# Design review: a minibinder for a Pseudomonadota peptidyl-prolyl isomerase

An arginine on one strand of the target stood out at this site, meeting both acidic and nonpolar side chains of the starting binder. The target was a peptidyl-prolyl cis-trans isomerase from Pseudomonadota, and the binder was a four-helix minibinder of 81 residues.

Target sequence: MQTIQSDAVVSFYYTLKNEQGEELESNQGHTPMAYLHGHNNMIPGLEAAMEGHAVGDEFTVTLSPEEGYGVREEGLEMKVPVKHLQGLPQGAKTWKPGMIALVETDQGRRHVTVVKMGRFMITVDTNHPLAGQTLSYDIKIEDIRAASDDEIAHGHAHGVGGHHHD

Starting binder: SAREERLERLRRLYAWAAGAGGGVLGRQLMEQRLPELETRAELQVMLDAVEVAIDANRDHPFRLRGFEELRRRVERRIREA

Predicted structure:
Amino acid sequence: MQTIQSDAVVSFYYTLKNEQGEELESNQGHTPMAYLHGHNNMIPGLEAAMEGHAVGDEFTVTLSPEEGYGVREEGLEMKVPVKHLQGLPQGAKTWKPGMIALVETDQGRRHVTVVKMGRFMITVDTNHPLAGQTLSYDIKIEDIRAASDDEIAHGHAHGVGGHHHD
Amino acid sequence: SAREERLERLRRLYAWAAGAGGGVLGRQLMEQRLPELETRAELQVMLDAVEVAIDANRDHPFRLRGFEELRRRVERRIREA
């Protein structure tokens, strides 16, 4: 029985849920996701949990904040001028708490979450939107194949996520 | 409005996907959803997230190349929309 090991290309379906059990995303109804195992192509905790499973296995992976998108850090709120927030949805007149905005930083563009509205300044949280959350992945393994020499040399599965002419 | 709510849901989803560790799952999510986006506003939401992902992955050559390829696809769709 073939199991997930390094240098396997694994295809799978998932449903991602938050700690309240709300579905955040799923690829059911789409083509399976695929990745080259053992090459740091997925969240480490999720990749570790895939190891050893076989085609047809269904299982749940629960990731603590440390294993997922990080613990929520205090002190990552900042005030920014309203005019420096980008990405106000078309048709919206103003920002509201909970909205995701873009800000330009010295290290590039970042998504931030609006926390509190002031008259000319908005308090934003620069934590990743899923930081501090326990996340659950319901996984079904669809296929396992050996990677080609080219896939191993490149460190990722071919044909996954783009136009590649090899 | 319903359109505003849809755009906000997409922005939250792609902000989440752009920051996913490993990069591959988030990129594939966006690639699978790209054909479903119909308006310039929707495509812009994805482009914004791809730009964030590019900036976040500048030290990871394989992830960076993948997101740069996705950026070109999204930009083409915006020009065609």
């Amino acid at each position: 029985m073939q199991t997930i090991q390094s240098d396997a290309v694994v295809s799978f379906y998932y449903t991602l849920k938050n700690e309240q059990g709300e579905e955040l995303e799923s690829n059911q109804g789409h083509t399976p996701m695929a990745y080259l195992h053992g090459h740091n192509n997925m969240i480490p905790g999720l990749e570790a949990a895939m190891e050893g499973h076989a085609v047809g296995d269904e299982f749940t992976v629960t990731l603590s904040p440390e294993e997922g998108y990080g613990v929520r850090e205090e002190g990552l709120e900042m005030k920014v001028p309203v005019k420096h927030l980008q990405g106000l949805p078309q048709g919206a007149k103003t920002w509201k708490p909970g909205m995701i905005a873009l800000v330009e930083t010295d290290q590039g563009r970042r998504h931030v979450t609006v926390v509190k509205m002031g008259r000319f300044m908005i308090t934003v949280d620069t934590n990743h939107p899923l930081a501090g959350q326990t996340l659950s992945y319901d996984i079904k393994i669809e296929d396992i194949r050996a990677a080609s020499d080219d896939e191993i040399a490149h460190g990722h599965a071919h044909g996954v996520g783009g136009h590649h002419h090899d | 409005s319903a359109r505003e709510e849809r755009l906000e849901r997409l922005r939250r989803l792609y902000a989440w996907a752009a920051g996913a560790g490993g990069g591959v799952l988030g990129r594939q999510l966006m690639e699978q959803r790209l054909p479903e986006l119909e308006t310039r506003a929707e495509l812009q939401v994805m482009l914004d997230a791809v730009e964030v992902a590019i900036d976040a992955n500048r030290d990871h050559p394989f992830r960076l190349r993948g997101f740069e390829e996705l950026r070109r696809r999204v930009e083409r769709r915006i020009r065609e929309a």

All structures and binding outcomes here were computed, and none was measured. Each candidate was made from the running best, initially the starting binder, and only improvements were carried forward.

## 1. A15Y

Binder Ala15, on helix 1, rested against target His111. The predicted verdict on A15Y was a loss. The tyrosine added contacts with target Ile100 and Pro129, while binder Trp16 lost its hydrogen bond to target Tyr69. The ring was probably too bulky to fit without disturbing its neighbors.

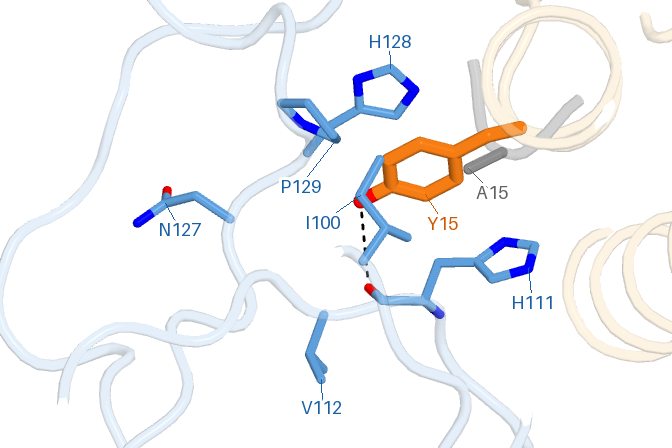
A15Y, with the old side chain gray, the new one orange, and target residues including Ile100, His111 and Pro129 blue. Here and below, any dashes link polar atoms that lie close in one sampled model; the text follows the consensus of the predictions, so the two can differ.

## 2. R27G

On helix 2, binder Arg27 hydrogen-bonded to the backbone of target Gly161. The R27G variant was predicted to be a worse binder than the running best. Glycine kept no stable contact with the target, and its flexibility may also have weakened the helix.

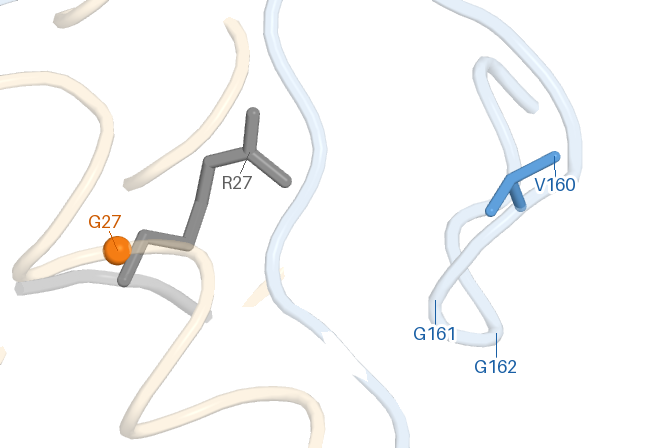
R27G beside target Val160, Gly161 and Gly162.

## 3. L7G+L29V+E51Y

Binder Leu7 grazed target Pro89 and Gln90, Leu29 lay against target Glu25, and Glu51 formed a salt bridge with target Arg109. Modeling suggested that, upon L7G+L29V+E51Y, the binder lost much of its affinity. No reliable bound arrangement emerged. Poorer helix formers and a lost charge pair were plausible causes, but could not be separated.

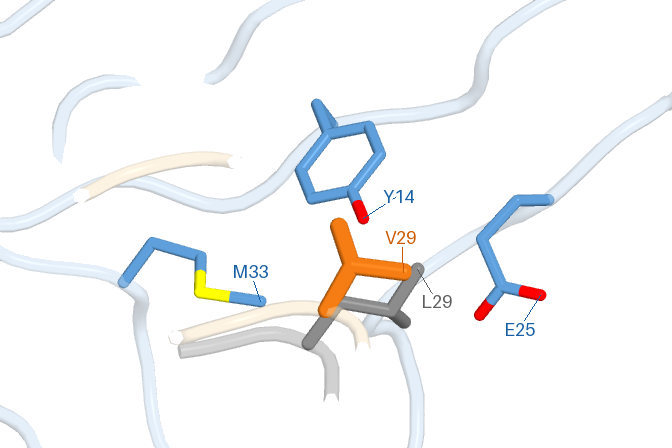
L29V, overlaid on the earlier pose, near target Tyr14, Glu25 and Met33.

## 4. R11W+A15S+E69Y

Binder Arg11 hydrogen-bonded to the target's Gly87 backbone and leaned on its Ile100. Binder Ala15 met target His111, and Glu69 brushed target His163. With R11W+A15S+E69Y introduced, predicted affinity fell sharply. The binder could not be placed with confidence. Losing the arginine's hydrogen bond may have contributed, though no mutation was isolated.

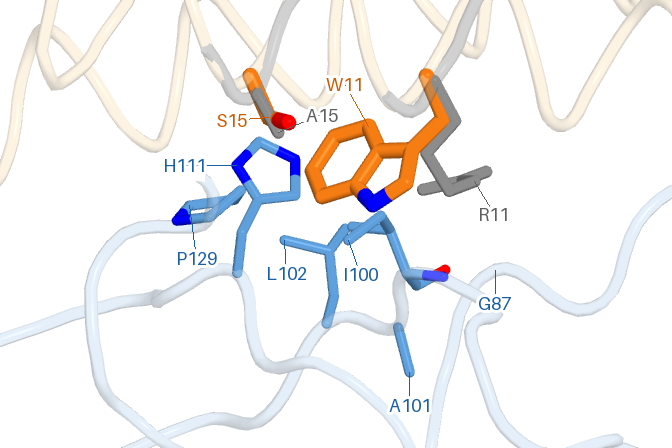
R11W and A15S, overlaid on the earlier pose, near target Gly87, Ile100 and His111.

## 5. D48N

Binder Asp48, on helix 3, sat against target Leu102. In the model, D48N seemed to hurt binding. Asparagine kept that contact and hydrogen-bonded to target Arg109, while binder Trp16 traded target Tyr69 for Pro129. A neutral amide probably complemented the nearby arginine less well than a negative charge did.

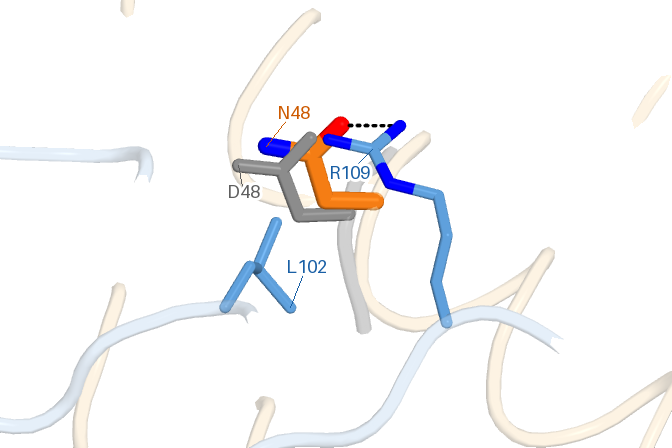
D48N with target Leu102 and Arg109.

## 6. V24S+L25V+V52A

Binder Val24 touched target Asn41, Leu25 touched target Met33, and Val52 lay across target Arg109, Arg110 and His111. The computed verdict on V24S+L25V+V52A was a large loss. The pose was too uncertain to interpret. Trimming nonpolar side chains on two helices at once likely removed too much buried surface.

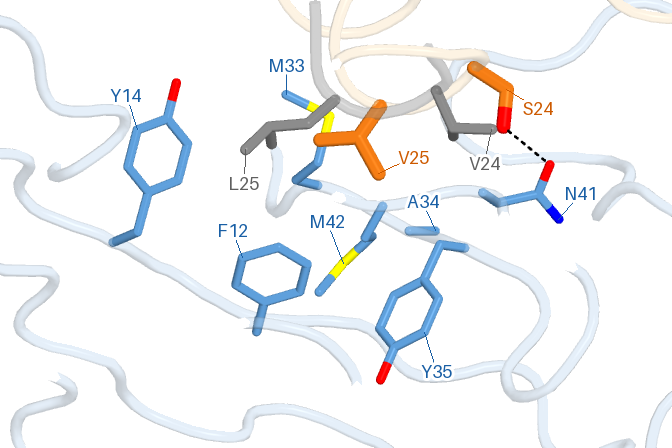
L25V and V24S near target Phe12, Met33, Asn41 and Met42.

## 7. E4F+L13H+Q28L

Binder Glu4 and Gln28 hydrogen-bonded to the target backbone at Ala92 and Ala34, respectively. Gln28 also contacted target Met33 and Val160, and binder Leu13 met target Glu25. The E4F+L13H+Q28L variant was modeled as a far worse binder than the running best. It yielded no trustworthy complex. Leucine's inability to replace the glutamine's hydrogen bond was one possible cause among several.

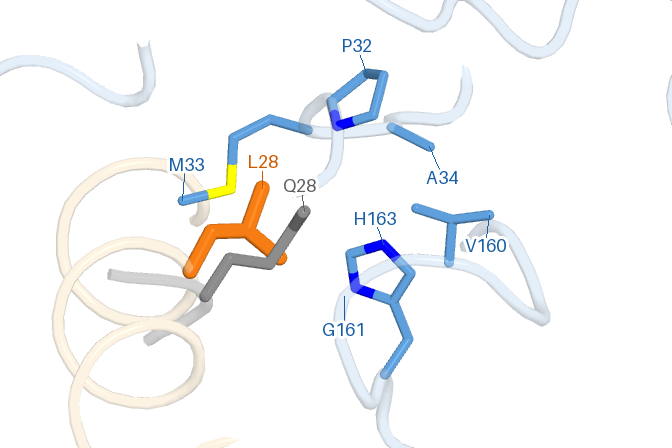
Q28L near target Met33, Ala34 and Val160.

## 8. E36R

Binder Glu36, on helix 2, only skimmed target His30. Modeling suggested that E36R cost the binder much of its affinity. No dependable pose remained, which so marginal a contact did not explain. Reversing the charge one turn from binder Arg33 may have introduced repulsion.

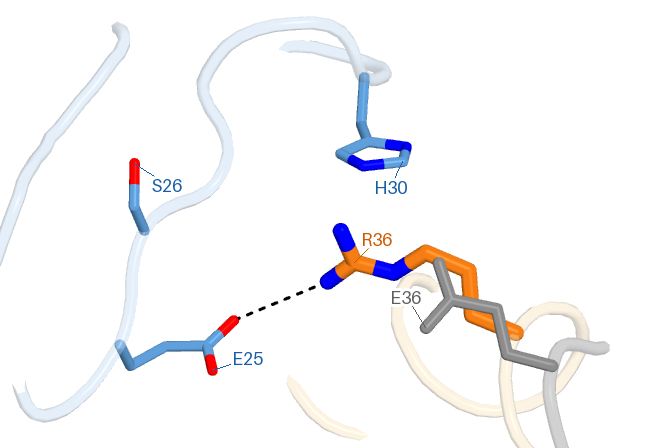
E36R near target Glu25, Ser26 and His30.

## 9. L13R

Binder Leu13, on helix 1, set a nonpolar side chain against the target's acidic Glu25. With L13R introduced, predicted affinity rose, and this candidate became the running best. Arginine preserved the packing and added a salt bridge to Glu25, the likely source of the gain. Binder Gln32 also reached target His30. Binder Trp16 lost its contacts with target Tyr69, suggesting that these were dispensable.

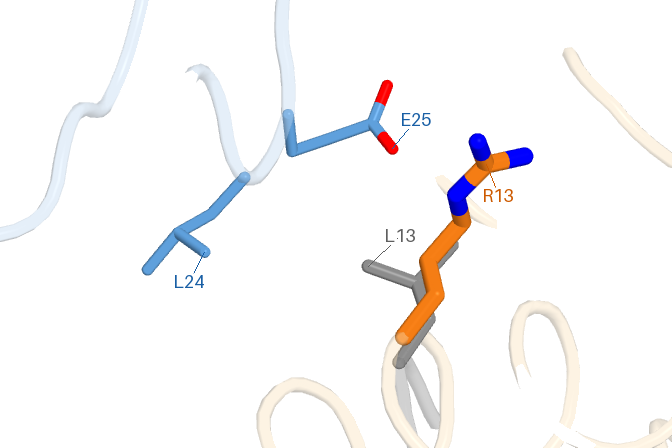
L13R with target Leu24 and Glu25.

## 10. W16R

In the running best, binder Trp16 rested on target Leu130. W16R appeared to hurt predicted binding badly, and the binder found no convincing placement. A charged side chain was probably ill suited to this leucine-rich patch of the target.

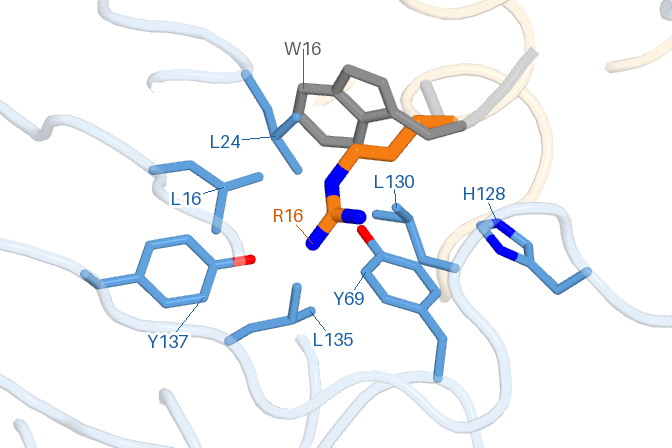
W16R, overlaid on the earlier pose, among target Leu16, Leu24, Tyr69 and Leu130.

## 11. F62H

Binder Phe62, on helix 4, lay against target His156. The predicted verdict on F62H was neutral, so it was not kept. Histidine held the contact and added a hydrogen bond to His156. Elsewhere, binder Glu4 gained a backbone hydrogen bond at target Ala92 and binder Arg12 lost one at target Gly98, so small changes may have canceled.

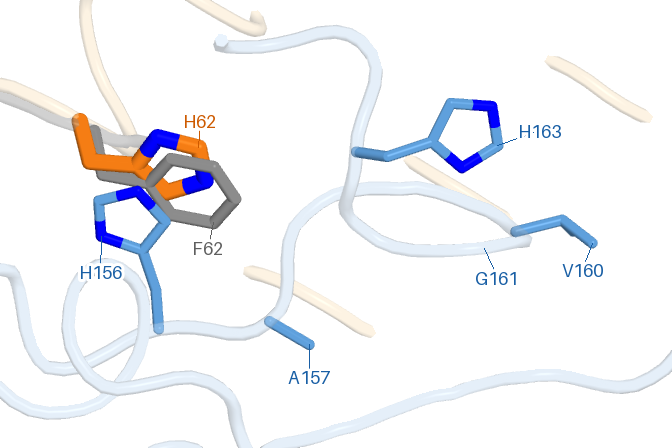
F62H near target His156, Ala157 and Val160.

## 12. W16R+L29M+A56E

Binder Trp16 touched target Leu130, Leu29 touched target Glu25 and Met33, and Ala56 had no lasting partner. The W16R+L29M+A56E variant was predicted to bind far worse than the running best. The pose changed: binder Arg16 hydrogen-bonded to the target's Ala157 backbone, Met29 met target Met42, and Glu56 stayed unengaged. W16R, damaging by itself, was the likeliest cause.

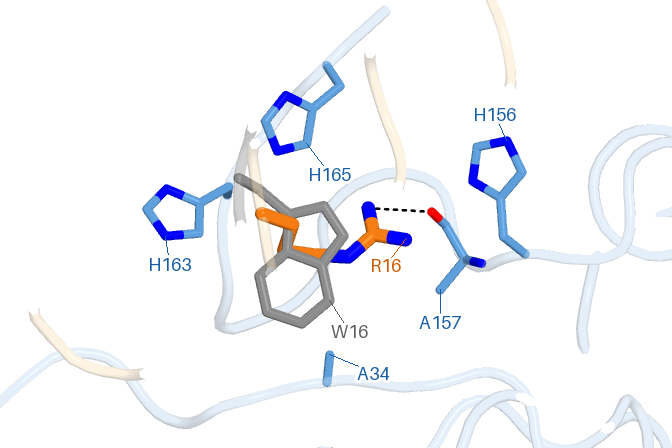
W16R near target His156 and Ala157, with the earlier binder overlaid on the candidate's pose.

## 13. R3M+Q28E+D48G

Binder Arg3 grazed target Gln90, Gln28 engaged target Met33 and the Ala34 backbone, and Asp48 met target Leu102. Modeling suggested a steep loss of affinity upon R3M+Q28E+D48G. The bound geometry was unresolved. Glutamate lacks glutamine's hydrogen-bond donor and glycine tends to loosen helices, so either could have contributed.

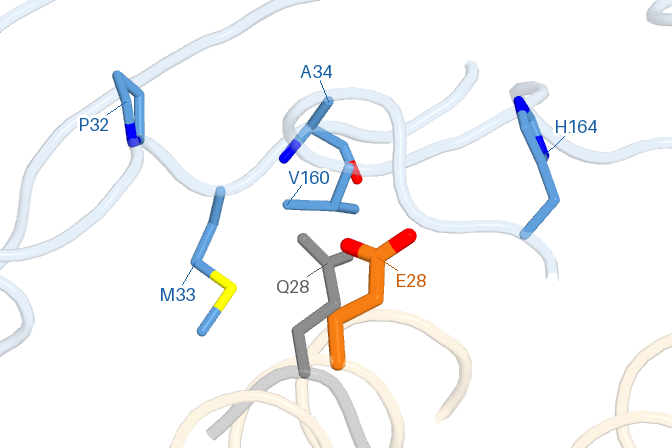
Q28E near target Pro32, Met33 and Ala34.

## 14. E4V+L29M+F62H

Binder Glu4 lightly touched target Gly91 and Ala92, Leu29 contacted target Glu25 and Met33, and Phe62 met target His156. With E4V+L29M+F62H introduced, predicted affinity rose markedly, making this the running best.

Binder Val4 settled against target Pro89, Gly91 and Ala92, Met29 kept the leucine's partners, and His62 only brushed target His154 and His156. Binder Leu7 and Glu8 gained packing against target Gln90 and Met99, respectively. Closer seating of helix 1 and a more adaptable methionine were both plausible reasons. F62H alone had been neutral, but neither other mutation was isolated.

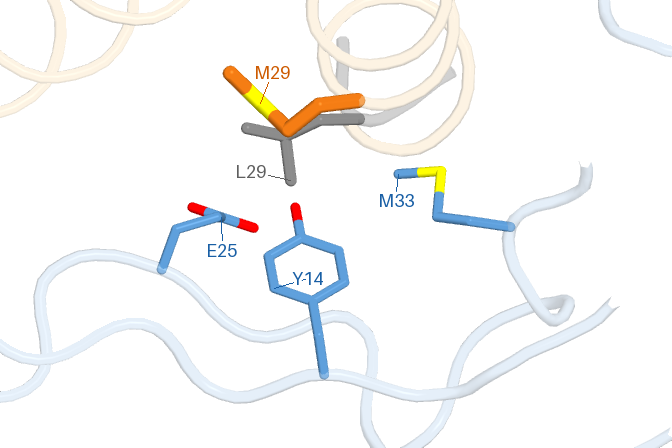
L29M with target Tyr14, Glu25 and Met33.

## 15. A20L+E51Y+V52W

Binder Ala20, in a loop, had no regular target contact, Glu51 skimmed target Arg109, and Val52 covered target Arg109 through His111. In the model, A20L+E51Y+V52W seemed to hurt binding severely. Binder Leu20 and Tyr51 made only glancing contacts, while Trp52 lay on target His111 and His128. Binder Arg12 and Ala15 lost their packing on target Ile100, suggesting that the added bulk displaced helix 1.

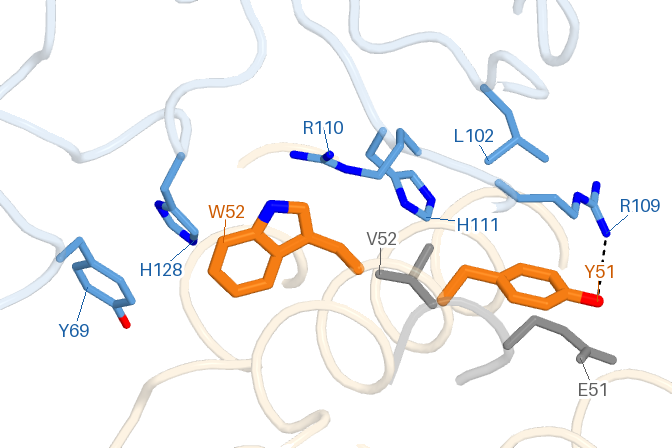
V52W and E51Y near target Arg109, His111 and His128.

## 16. L25I

Binder Leu25 nestled among target Phe12, Met33 and Met42. The computed verdict on L25I was neutral, and the running best stood. Isoleucine exchanged target Met33 for Tyr14, and binder Gln32 also lost Met33. This hydrophobic patch apparently accepted either isomer.

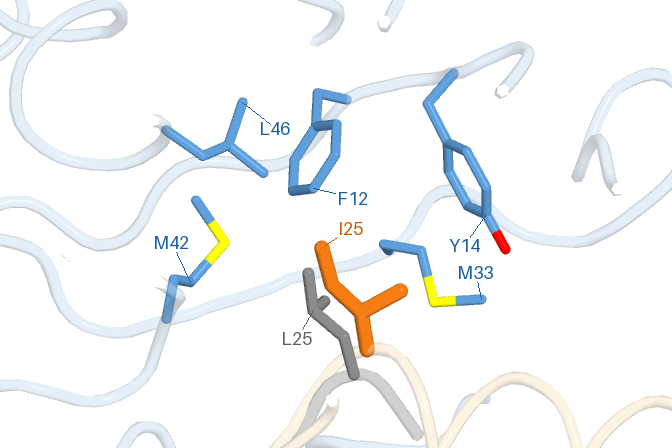
L25I among target Phe12, Tyr14, Met33 and Met42.

## 17. A15T+W16V+V24T

Binder Ala15 met target Ile100 and His111, and Val24 met target Asn41. Binder Trp16 contacted target Leu16, Leu24, Glu25 and Leu130, its backbone hydrogen-bonding to target His128. The A15T+W16V+V24T variant was predicted to bind about as well as the running best and was not adopted.

Binder Thr15 hydrogen-bonded to target His111 and, through its backbone, His128. Binder Val16 kept target Leu130 and made a backbone hydrogen bond to target Tyr69, while Thr24 scarcely reached target Asn41. The new polar contacts may have offset the lost packing.

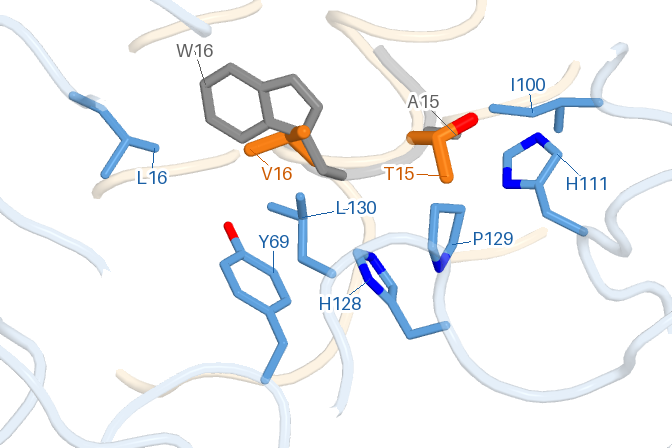
W16V and A15T near target Tyr69, His111, His128 and Leu130.

## What the predictions favored

The best design was candidate 14, carrying E4V+L13R+L29M+F62H. It was predicted to bind far better than the start, with a confidently modeled interface.

Final binder: SARVERLERLRRRYAWAAGAGGGVLGRQMMEQRLPELETRAELQVMLDAVEVAIDANRDHPHRLRGFEELRRRVERRIREA

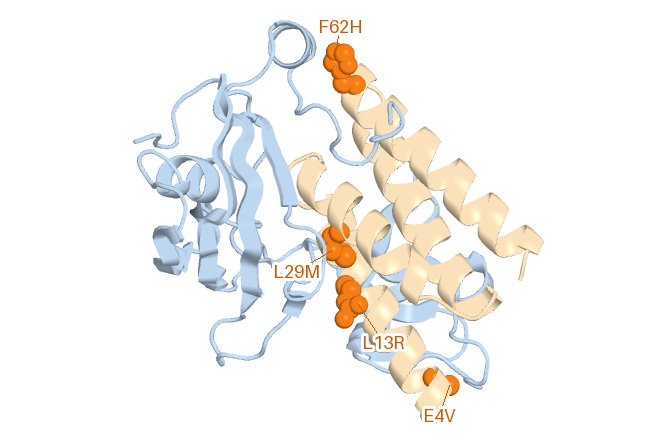
The final complex, with the target pale blue, the binder pale orange, and side chains that differ from the start as orange spheres.

On binder helix 1, the predictions favored arginine at 13 opposite target Glu25, the only gain traced to a single mutation. They also favored a small residue at 15 and a nonpolar one at 16, facing target Leu130. Binder Val4 and Met29 were supported only as part of a combination.

On helix 2, leucine or isoleucine suited position 25, and the models favored keeping binder Arg27, Glu36 and, less certainly, the hydrogen-bond donor Gln28. On helix 3, they preferred an acid at 48 near target Arg109 and probably a compact hydrophobic residue at 52. Position 62 accepted phenylalanine or histidine.

The predictions disfavored arginine at binder positions 16 or 36, a large ring at 15, and glycine within the helices. Added bulk at 51 and 52 also fared poorly, although it was tried only in combinations.